Engineer: The target is a DUF493 domain-containing protein from Pseudomonadota, and the binder is a nanobody.

Target sequence: MVGPPSPLSFPTDYPVKVVGRPEDGFRARVHSIVLRHAPALDAERVTERPSANGKYVSISYVLVAESRAQIEALIAELQACDGVMMLL

Starting nanobody, with residues numbered sequentially along the chain: QVQLQESGGGLVQPGGSLRLSCIASGRTFSIVNMGWFRQVPGKERTFVSGIKFSDDSTYYVNSVKGRFTISRDRAKNTVYLQMNSLKPEDTAVYYCAAQLRYEAPLYWGQGTQVTVSS

Predicted structure:
């Protein structure tokens, strides 16, 4: 018997990686979205890694998520953001 | 929940072609993008190509641009990767990936081996 997925217990560290093209203000747009949903984000928990040829960037955030609704709203806004290719 | 099934891998000579397919099932109406990653032994899985479902925009890593083409068939819930002018450096396990609306983690297929050797 397979049970349902375990729900997240809040608050929790929530890692998310935003992959996209670093053009036309991409970094500022993504950072602004994340800060609106997680204003207490610690700057030490933000890192960036370019792709091997510099065509894409991966911006990693480890935020403290307080609820499922917060996570869903954050993810939806990031998915709608111009230049965001995918989240990891 | 989404399940992904890759097919189309195999052994091919340099300069040859293969077409990979990935069939999605389950909550397919929630998919916002799909793509392909590849992994060689001892290295992390790396992005190859993707397609964003909202506007069908396509994305490619530089090393495959002009040789690989991603496309999809909306009616069949299938994404394709046409791989032309294959090189030994393209040898890897290729994984299909899908991202659902409101969810950051990717869903993955089990992978299909592509081997390019003389």
């Amino acid at each position: 018997m397979v049970g349902p997925p375990s729900p997240l217990s809040f608050p929790t560290d929530y890692p998310v990686k935003v992959v996209g093209r670093p053009e036309d203000g991409f970094r500022a747009r993504v950072h602004s979205i994340v800060l609106r949903h997680a204003p207490a984000l610690d700057a030490e928990r933000v890192t960036e890694r370019p792709s091997a040829n510099g065509k894409y960037v991966s911006i990693s955030y480890v935020l403290v998520a307080e609820s499922r609704a917060q996570i869903e709203a954050l993810i939806a806004e990031l998915q709608a953001c111009d230049g965001v290719m995918m989240l990891l | 929940q989404v399940q992904l099934q890759e097919s189309g891998g195999g052994l091919v000579q340099p300069g040859g072609s293969l077409r990979l397919s990935c069939i999605a099932s389950g909550r397919t109406f929630s998919i916002v993008n799909m793509g392909w990653f590849r992994q060689v032994p001892g290295k992390e899985r790396t992005f190859v190509s993707g397609i964003k479902f909202s506007d069908d925009s396509t994305y490619y890593v530089n090393s495959v641009k002009g040789r690989f083409t991603i496309s999809r068939d909306r009616a069949k819930n299938t994404v394709y990767l046409q791989m032309n002018s294959l090189k030994p450096e393209d040898t890897a396990v290729y994984y299909c990936a899908a991202q659902l609306r409101y969810e950051a983690p990717l869903y993955w297929g089990q992978g299909t081996q592509v081997t390019v050797s003389s």

Every structure discussed here is computed, and so is every effect on binding; none of it has been measured.

Engineer: The first round is T58D, in CDR2, one of the nanobody's three binding loops. What does trading a small polar side chain for an acidic one do?

Analyst: Predicted binding is essentially unchanged, so the current lead keeps T58. The threonine only skims the target's R21, and the aspartate does the same. Opposite charges can attract, but this acid probably sits too far out to gain much from R21.

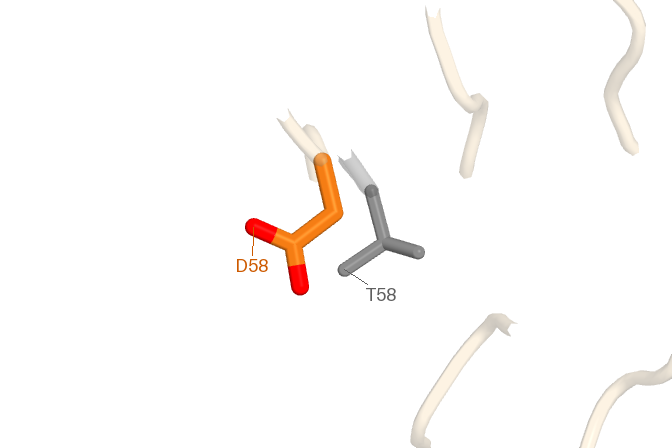
Close-up of T58D, with the old side chain gray, the new one orange and the target's residues blue; no target residue is close enough to be drawn. The close-ups each come from a single predicted structure, whose polar contacts are dashed; the description keeps to bonds found in a majority of the models.

Engineer: Also in CDR2, K52R keeps the positive charge. Is arginine an acceptable stand-in for lysine here?

Analyst: No, predicted affinity decreases sharply, and K52 stays. In the current lead, the lysine side chain hydrogen-bonds to the backbone of the target's V84, in a loop. The arginine variant has no reliably predicted placement, so its own contacts can't be described. Since the charge is the same, the larger arginine head group may be what this spot tolerates poorly.

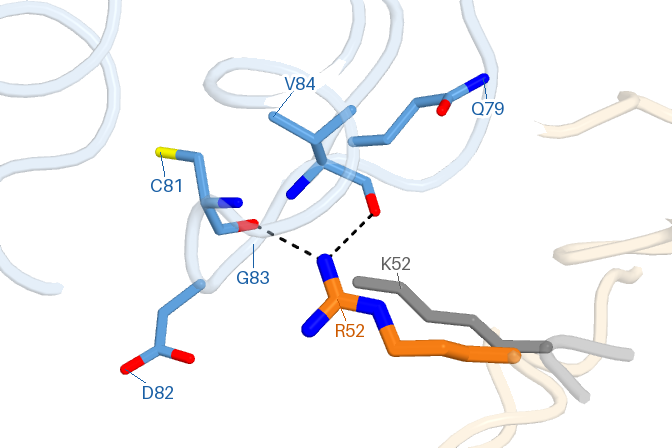
Close-up of K52R, with the target's Q79, C81, D82, G83 and V84.

Engineer: This round pairs two substitutions in CDR3, Y102L and P105W. How does the pair fare?

Analyst: It is predicted to weaken binding by a wide margin, so neither is carried forward. Y102 packs against the target's E72 and A76, and its backbone hydrogen-bonds to Q79, all on helical surface. P105 has no steady contact with the target. The model gives no trustworthy pose for the double variant. Losing the aromatic ring at 102 could hurt, but so could a bulky tryptophan at 105, and the pair can't separate them.

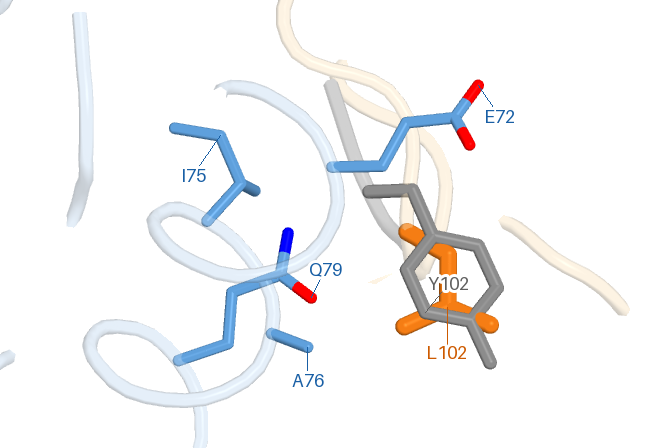
Close-up of Y102L, with the target's E72, I75, A76 and Q79.

Engineer: Another pair spans two loops: N33H in CDR1 and E103F in CDR3. What is the prediction?

Analyst: Predicted binding is strongly reduced, and the current lead stands. N33 uses its side chain to hydrogen-bond to the backbone of the target's M85, a strand residue, while E103 only grazes I75 and Q79. Where the variant would sit is unclear. Both new side chains are bulkier than the old ones, which may be a problem in a close interface, but the blame can't be assigned to either.

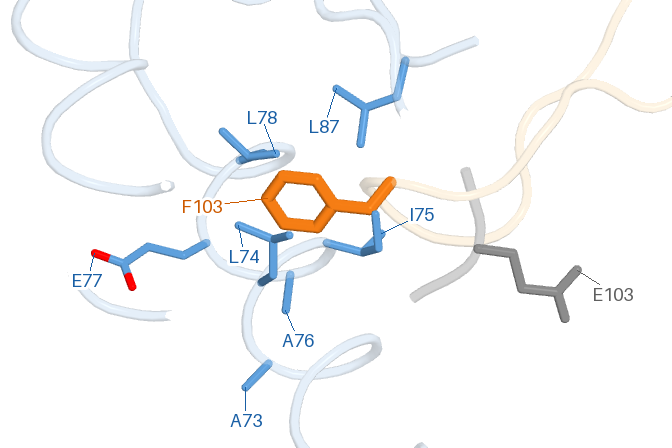
Close-up of E103F, with the variant laid onto the earlier design's pose and the target's A73, L74, I75, A76, E77, L78 and L87 shown.

Engineer: N33 comes up again, now as N33I together with L106H in CDR3. Does this pair do any better?

Analyst: It is expected to reduce affinity, again by a large amount, so N33 and L106 both remain. N33 still has its bond to the backbone of M85, and L106 packs on the target's L88. No dependable arrangement is predicted for the variant. Isoleucine can't make a side-chain hydrogen bond, and histidine is more polar than the leucine it replaces beside L88. Either change might be costly; the round doesn't say which matters more.

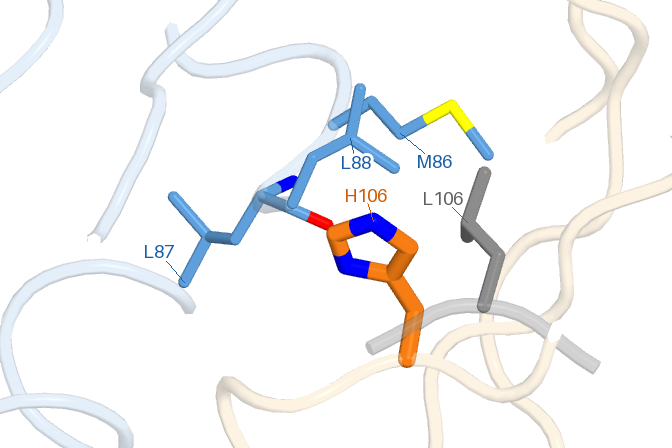
Close-up of L106H, with the target's M86, L87 and L88.

Engineer: Y59E puts an acid in CDR2, close to the target's R21. Could the opposite charge help?

Analyst: Not according to the prediction: affinity falls steeply, and Y59 is kept. The tyrosine packs on both R21 and M85. The glutamate variant can't be placed with confidence. Whatever attraction R21 might offer, it apparently doesn't make up for losing the aromatic ring.

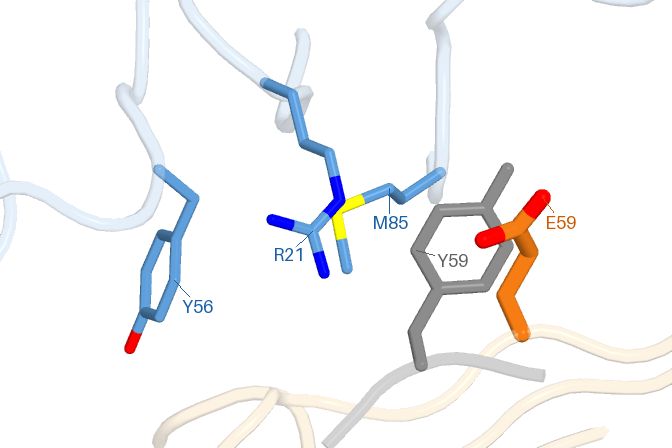
Close-up of Y59E, with the target's R21, Y56 and M85.

Engineer: And the opposite charge at the same position, Y59R?

Analyst: This too is predicted to weaken binding severely, leaving Y59 in place. The same packing on R21 and M85 is at stake, and once more the variant's position is uncertain. Arginine would bring a second positive charge near R21, but glutamate fares badly as well, so charge alone is a poor explanation. What both lack is the tyrosine's ring.

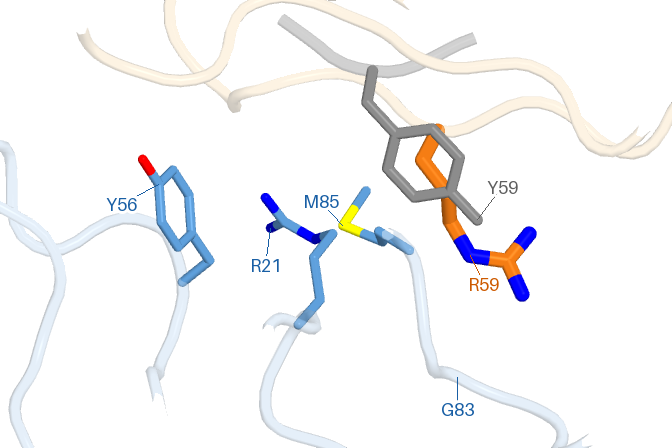
Close-up of Y59R, with the target's R21, Y56, G83 and M85.

Engineer: A104 is a very small side chain in CDR3. What happens when A104Y fills the space with an aromatic ring?

Analyst: Predicted binding is greatly reduced, so the alanine stays. A104 lies at the edge of contact with the target's Y14, V16, I75, L87 and L88. No convincing pose emerges with tyrosine. Its bulk may simply be too much for this spot.

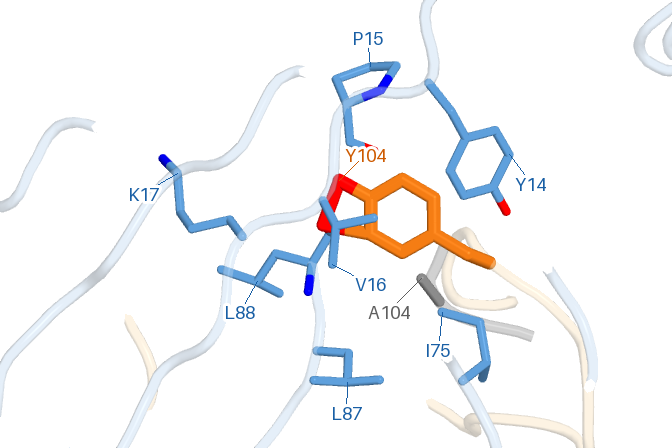
Close-up of A104Y, with the target's Y14, P15, V16, K17, I75, L87 and L88.

Engineer: A104Q is also larger than alanine, but polar and without a ring. Is there a difference?

Analyst: Yes, predicted binding is improved, and Q104 joins the current lead. Instead of alanine's faint contacts, the glutamine side chain hydrogen-bonds to Y14 and to the backbones of P15 and L88, while packing on Y14, V16, L87 and L88. A likely reason is that glutamine can pair with the polar groups of these strands and still cover their greasy side chains.

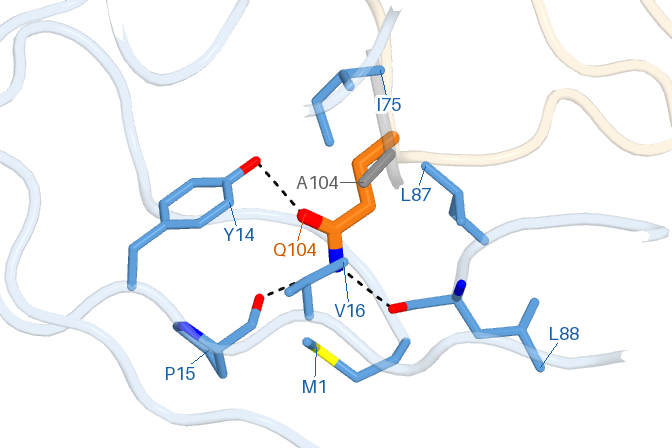
Close-up of A104Q, with the target's M1, Y14, P15, V16, I75, L87 and L88.

Engineer: With Q104 in place, V32Y introduces a tyrosine in CDR1. What does it do on its own?

Analyst: It is expected to reduce affinity, a plain loss, though less drastic than many. V32 is not carried over to tyrosine. That may look odd, because V32 only packs on the target's Q79, whereas Y32 keeps that packing and adds side-chain hydrogen bonds to the backbones of Q79 and V84. Other contacts disappear, however: K52's bond to the backbone of C81, Y102's packing on E72 and a backbone hydrogen bond from E103 to Q79. Those losses may outweigh the gains.

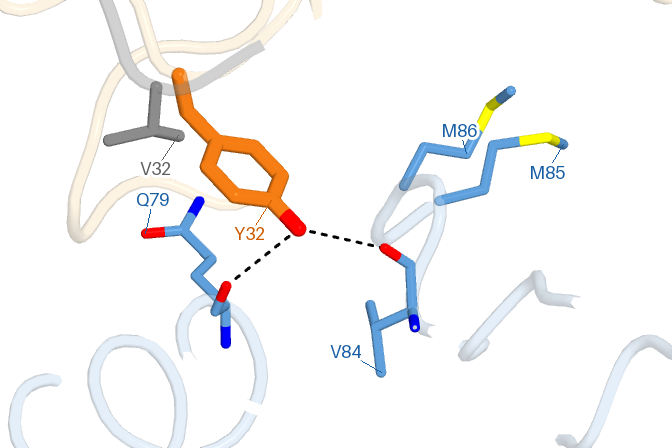
Close-up of V32Y, with the target's Q79, V84, M85 and M86.

Engineer: L106I swaps one greasy side chain for another of the same size. Does CDR3 accept it?

Analyst: It doesn't appear to; predicted affinity drops heavily, and L106 stays. The leucine packs on the target's M86 and L88, while the isoleucine variant lacks a credible pose. Size and polarity barely change, so the contacts don't explain the result. The different branching of the side chain is one possibility.

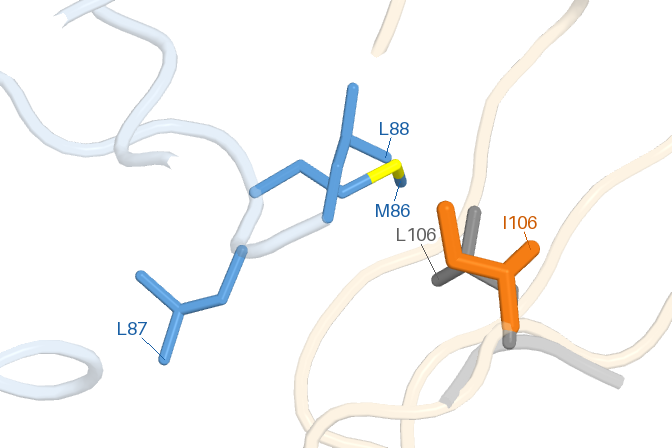
Close-up of L106I, with the target's M86, L87 and L88.

Engineer: Y102F removes only the hydroxyl group from that CDR3 tyrosine. Is the hydroxyl needed?

Analyst: Seemingly not, since predicted binding holds steady. With nothing gained, Y102 remains in the current lead. Phenylalanine packs on the same E72 and A76, and the backbone bond to Q79 persists. The ring probably supplies most of what this side chain offers.

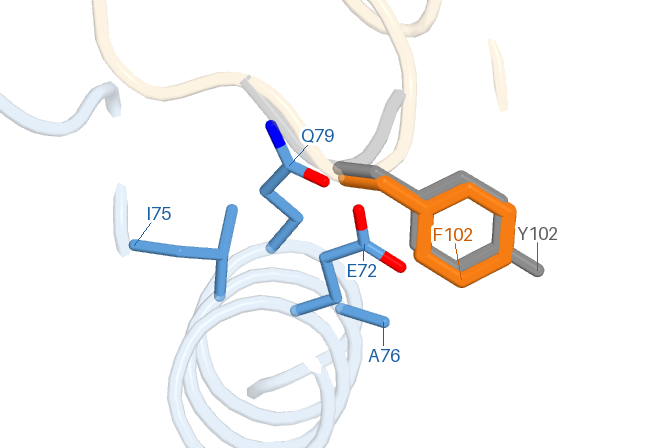
Close-up of Y102F, with the target's E72, I75, A76 and Q79.

Engineer: Y59W retains an aromatic ring in CDR2, and it comes with E103D in CDR3. What is predicted for the two together?

Analyst: Binding is predicted to weaken markedly, and neither substitution is kept. Y59 now packs on the target's R21, G83 and M85, and E103 makes a backbone hydrogen bond to Q79. The variant's contacts can't be read with any confidence. Tryptophan may be too large at 59, but the shorter acid at 103 changed at the same time, so the cause stays open.

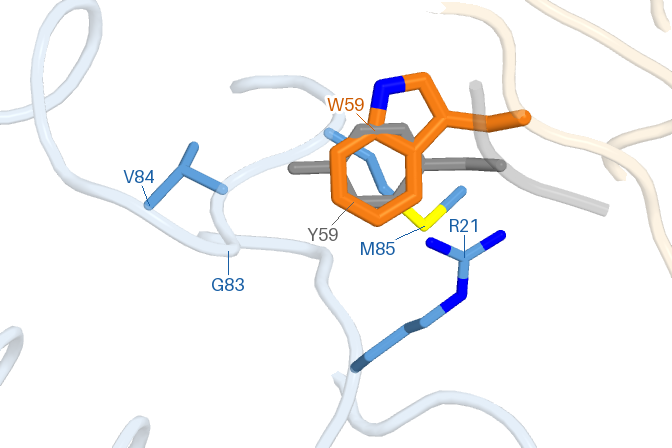
Close-up of Y59W, with the target's R21, G83, V84 and M85.

Engineer: V32Y returns, this time with N33A beside it in CDR1. Does the neighbour matter?

Analyst: It seems to: the pair is predicted to strengthen binding, so the current lead now carries Y32 and A33 along with Q104. Y32 hydrogen-bonds through its side chain to the backbones of Q79, V84 and M85, and packs on Q79 and M85. Position 33 stays at the fringe of M85 and M86 with either residue. Y102's packing on E72 and E103's bond to Q79 are still lost. Because V32Y alone is unfavorable, the smaller alanine may give the tyrosine room to settle, though N33A alone is untested.

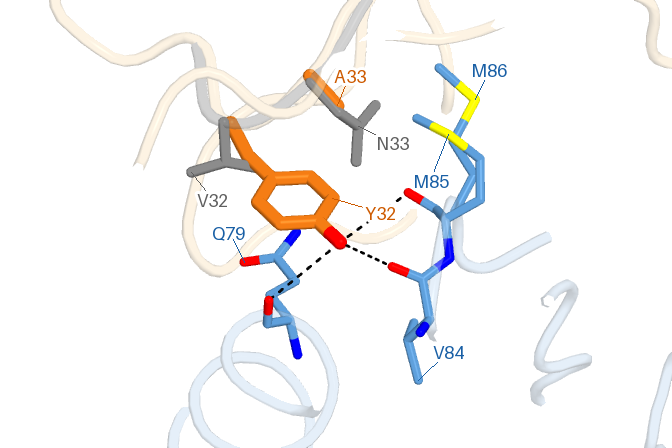
Close-up of V32Y and N33A, with the target's Q79, V84, M85 and M86.

Engineer: L100H places a more polar side chain in CDR3. What changes?

Analyst: Predicted affinity increases, and H100 enters the current lead. Its direct contact is the same as before, a backbone hydrogen bond to the target's Q79. Elsewhere, Y59 gains a side-chain bond to the backbone of V84. How a change at 100 would bring that about isn't clear from the contacts.

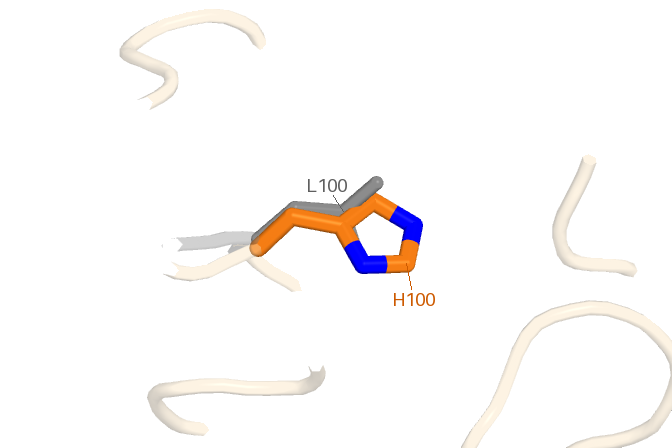
Close-up of L100H; no target residue is close enough to be drawn.

Engineer: Y32V restores the original CDR1 valine, and L106A trims the CDR3 leucine. How do they do together?

Analyst: Badly: predicted binding is cut by a large margin, and both are rejected. V32 merely brushes Q79, where Y32 had packing and three backbone partners. A106 has only weak contacts with M86, L87 and L88 in place of leucine's packing on L88. Y59's contacts with V84 and Q104's bond to Y14 vanish too. Both substitutions shrink a side chain that fills space at the interface, which probably hurts, but their shares can't be divided.

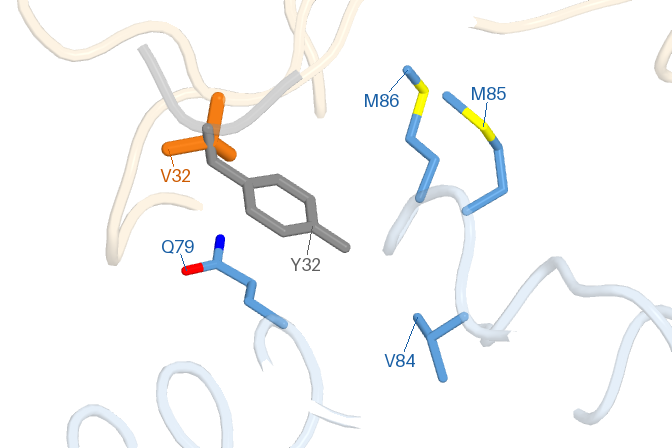
Close-up of Y32V, with the target's Q79, V84, M85 and M86.

Engineer: Y32S tests that CDR1 position by itself. Is a small hydroxyl-bearing side chain enough?

Analyst: It isn't, on this prediction: affinity is expected to suffer badly, and Y32 stays. Serine only lightly touches Q79, giving up the tyrosine's packing and its bonds to the backbones of Q79, V84 and M85. Y59 also loses its bond to V84. Serine is probably too short to replace the tyrosine's reach and ring.

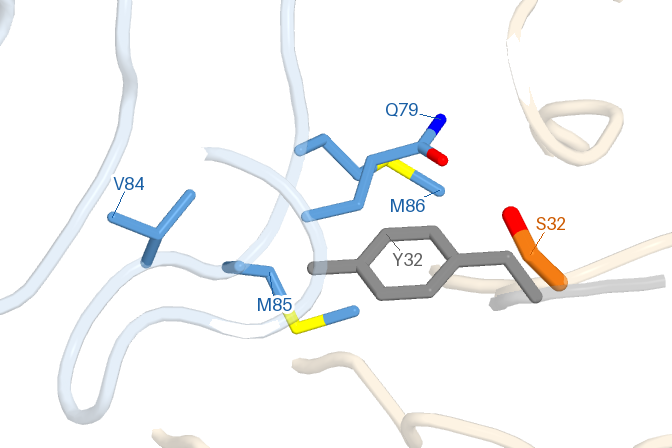
Close-up of Y32S, with the target's Q79, V84, M85 and M86.

Engineer: Y59N gives CDR2 a smaller, polar side chain. Can it hold the site?

Analyst: Only partly; predicted binding is reduced, clearly but not drastically, and Y59 is retained. Asparagine packs on R21 and M85 and hydrogen-bonds to the backbone of the target's G20. It gives up the packing on G83 and V84 and the bond to V84's backbone. The smaller side chain likely covers less of the surface.

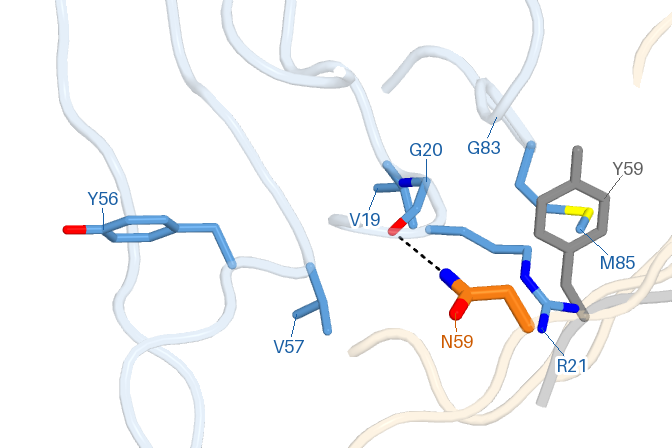
Close-up of Y59N, with the target's V19, G20, R21, Y56, V57, G83 and M85.

Engineer: Which design comes out best overall?

Analyst: The one carrying V32Y, N33A, L100H and A104Q. Its predicted binding is much improved over the start, although the modelled interface earns only moderate confidence.

Final nanobody: QVQLQESGGGLVQPGGSLRLSCIASGRTFSIYAMGWFRQVPGKERTFVSGIKFSDDSTYYVNSVKGRFTISRDRAKNTVYLQMNSLKPEDTAVYYCAAQHRYEQPLYWGQGTQVTVSS

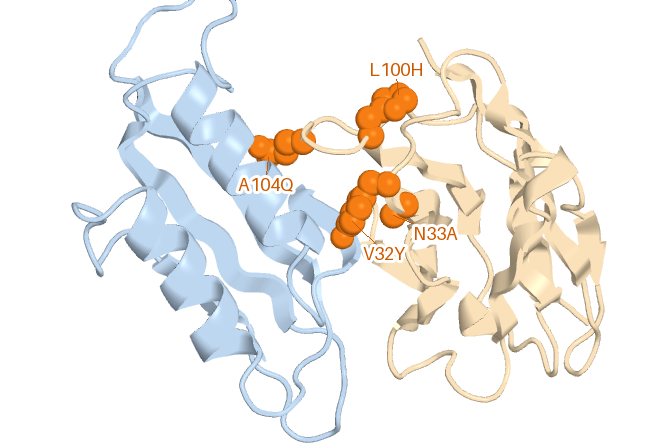
The whole final complex, with the target pale blue, the binder pale orange and the side chains that differ from the start as orange spheres.

Engineer: What does this target want from a binder?

Analyst: The predictions favor a binder that covers the greasy strand residues M85 to L88 while satisfying the exposed backbone around them. In CDR1, they favor tyrosine at 32 with a small alanine at 33; tyrosine beside N33 is unfavorable, and shrinking Y32 to serine is costly. In CDR2, they favor lysine at 52, where even arginine fails, and tyrosine at 59, where acid, base and asparagine all do worse. Tryptophan at 59 also looks poor, but was only tried alongside E103D.

In CDR3, position 104 calls for a side chain that is both polar and able to pack, as glutamine is, and not for a bulky tyrosine. Leucine at 106 is best left alone: isoleucine fails by itself, while histidine and alanine fail only in pairs. An aromatic ring suits 102, with or without its hydroxyl; leucine there remains unresolved because P105W came with it. Histidine at 100 is favored for reasons the contacts leave unclear. Above all, avoid judging a substitution by its added hydrogen bonds alone, since V32Y gains some and still loses ground until its neighbour changes.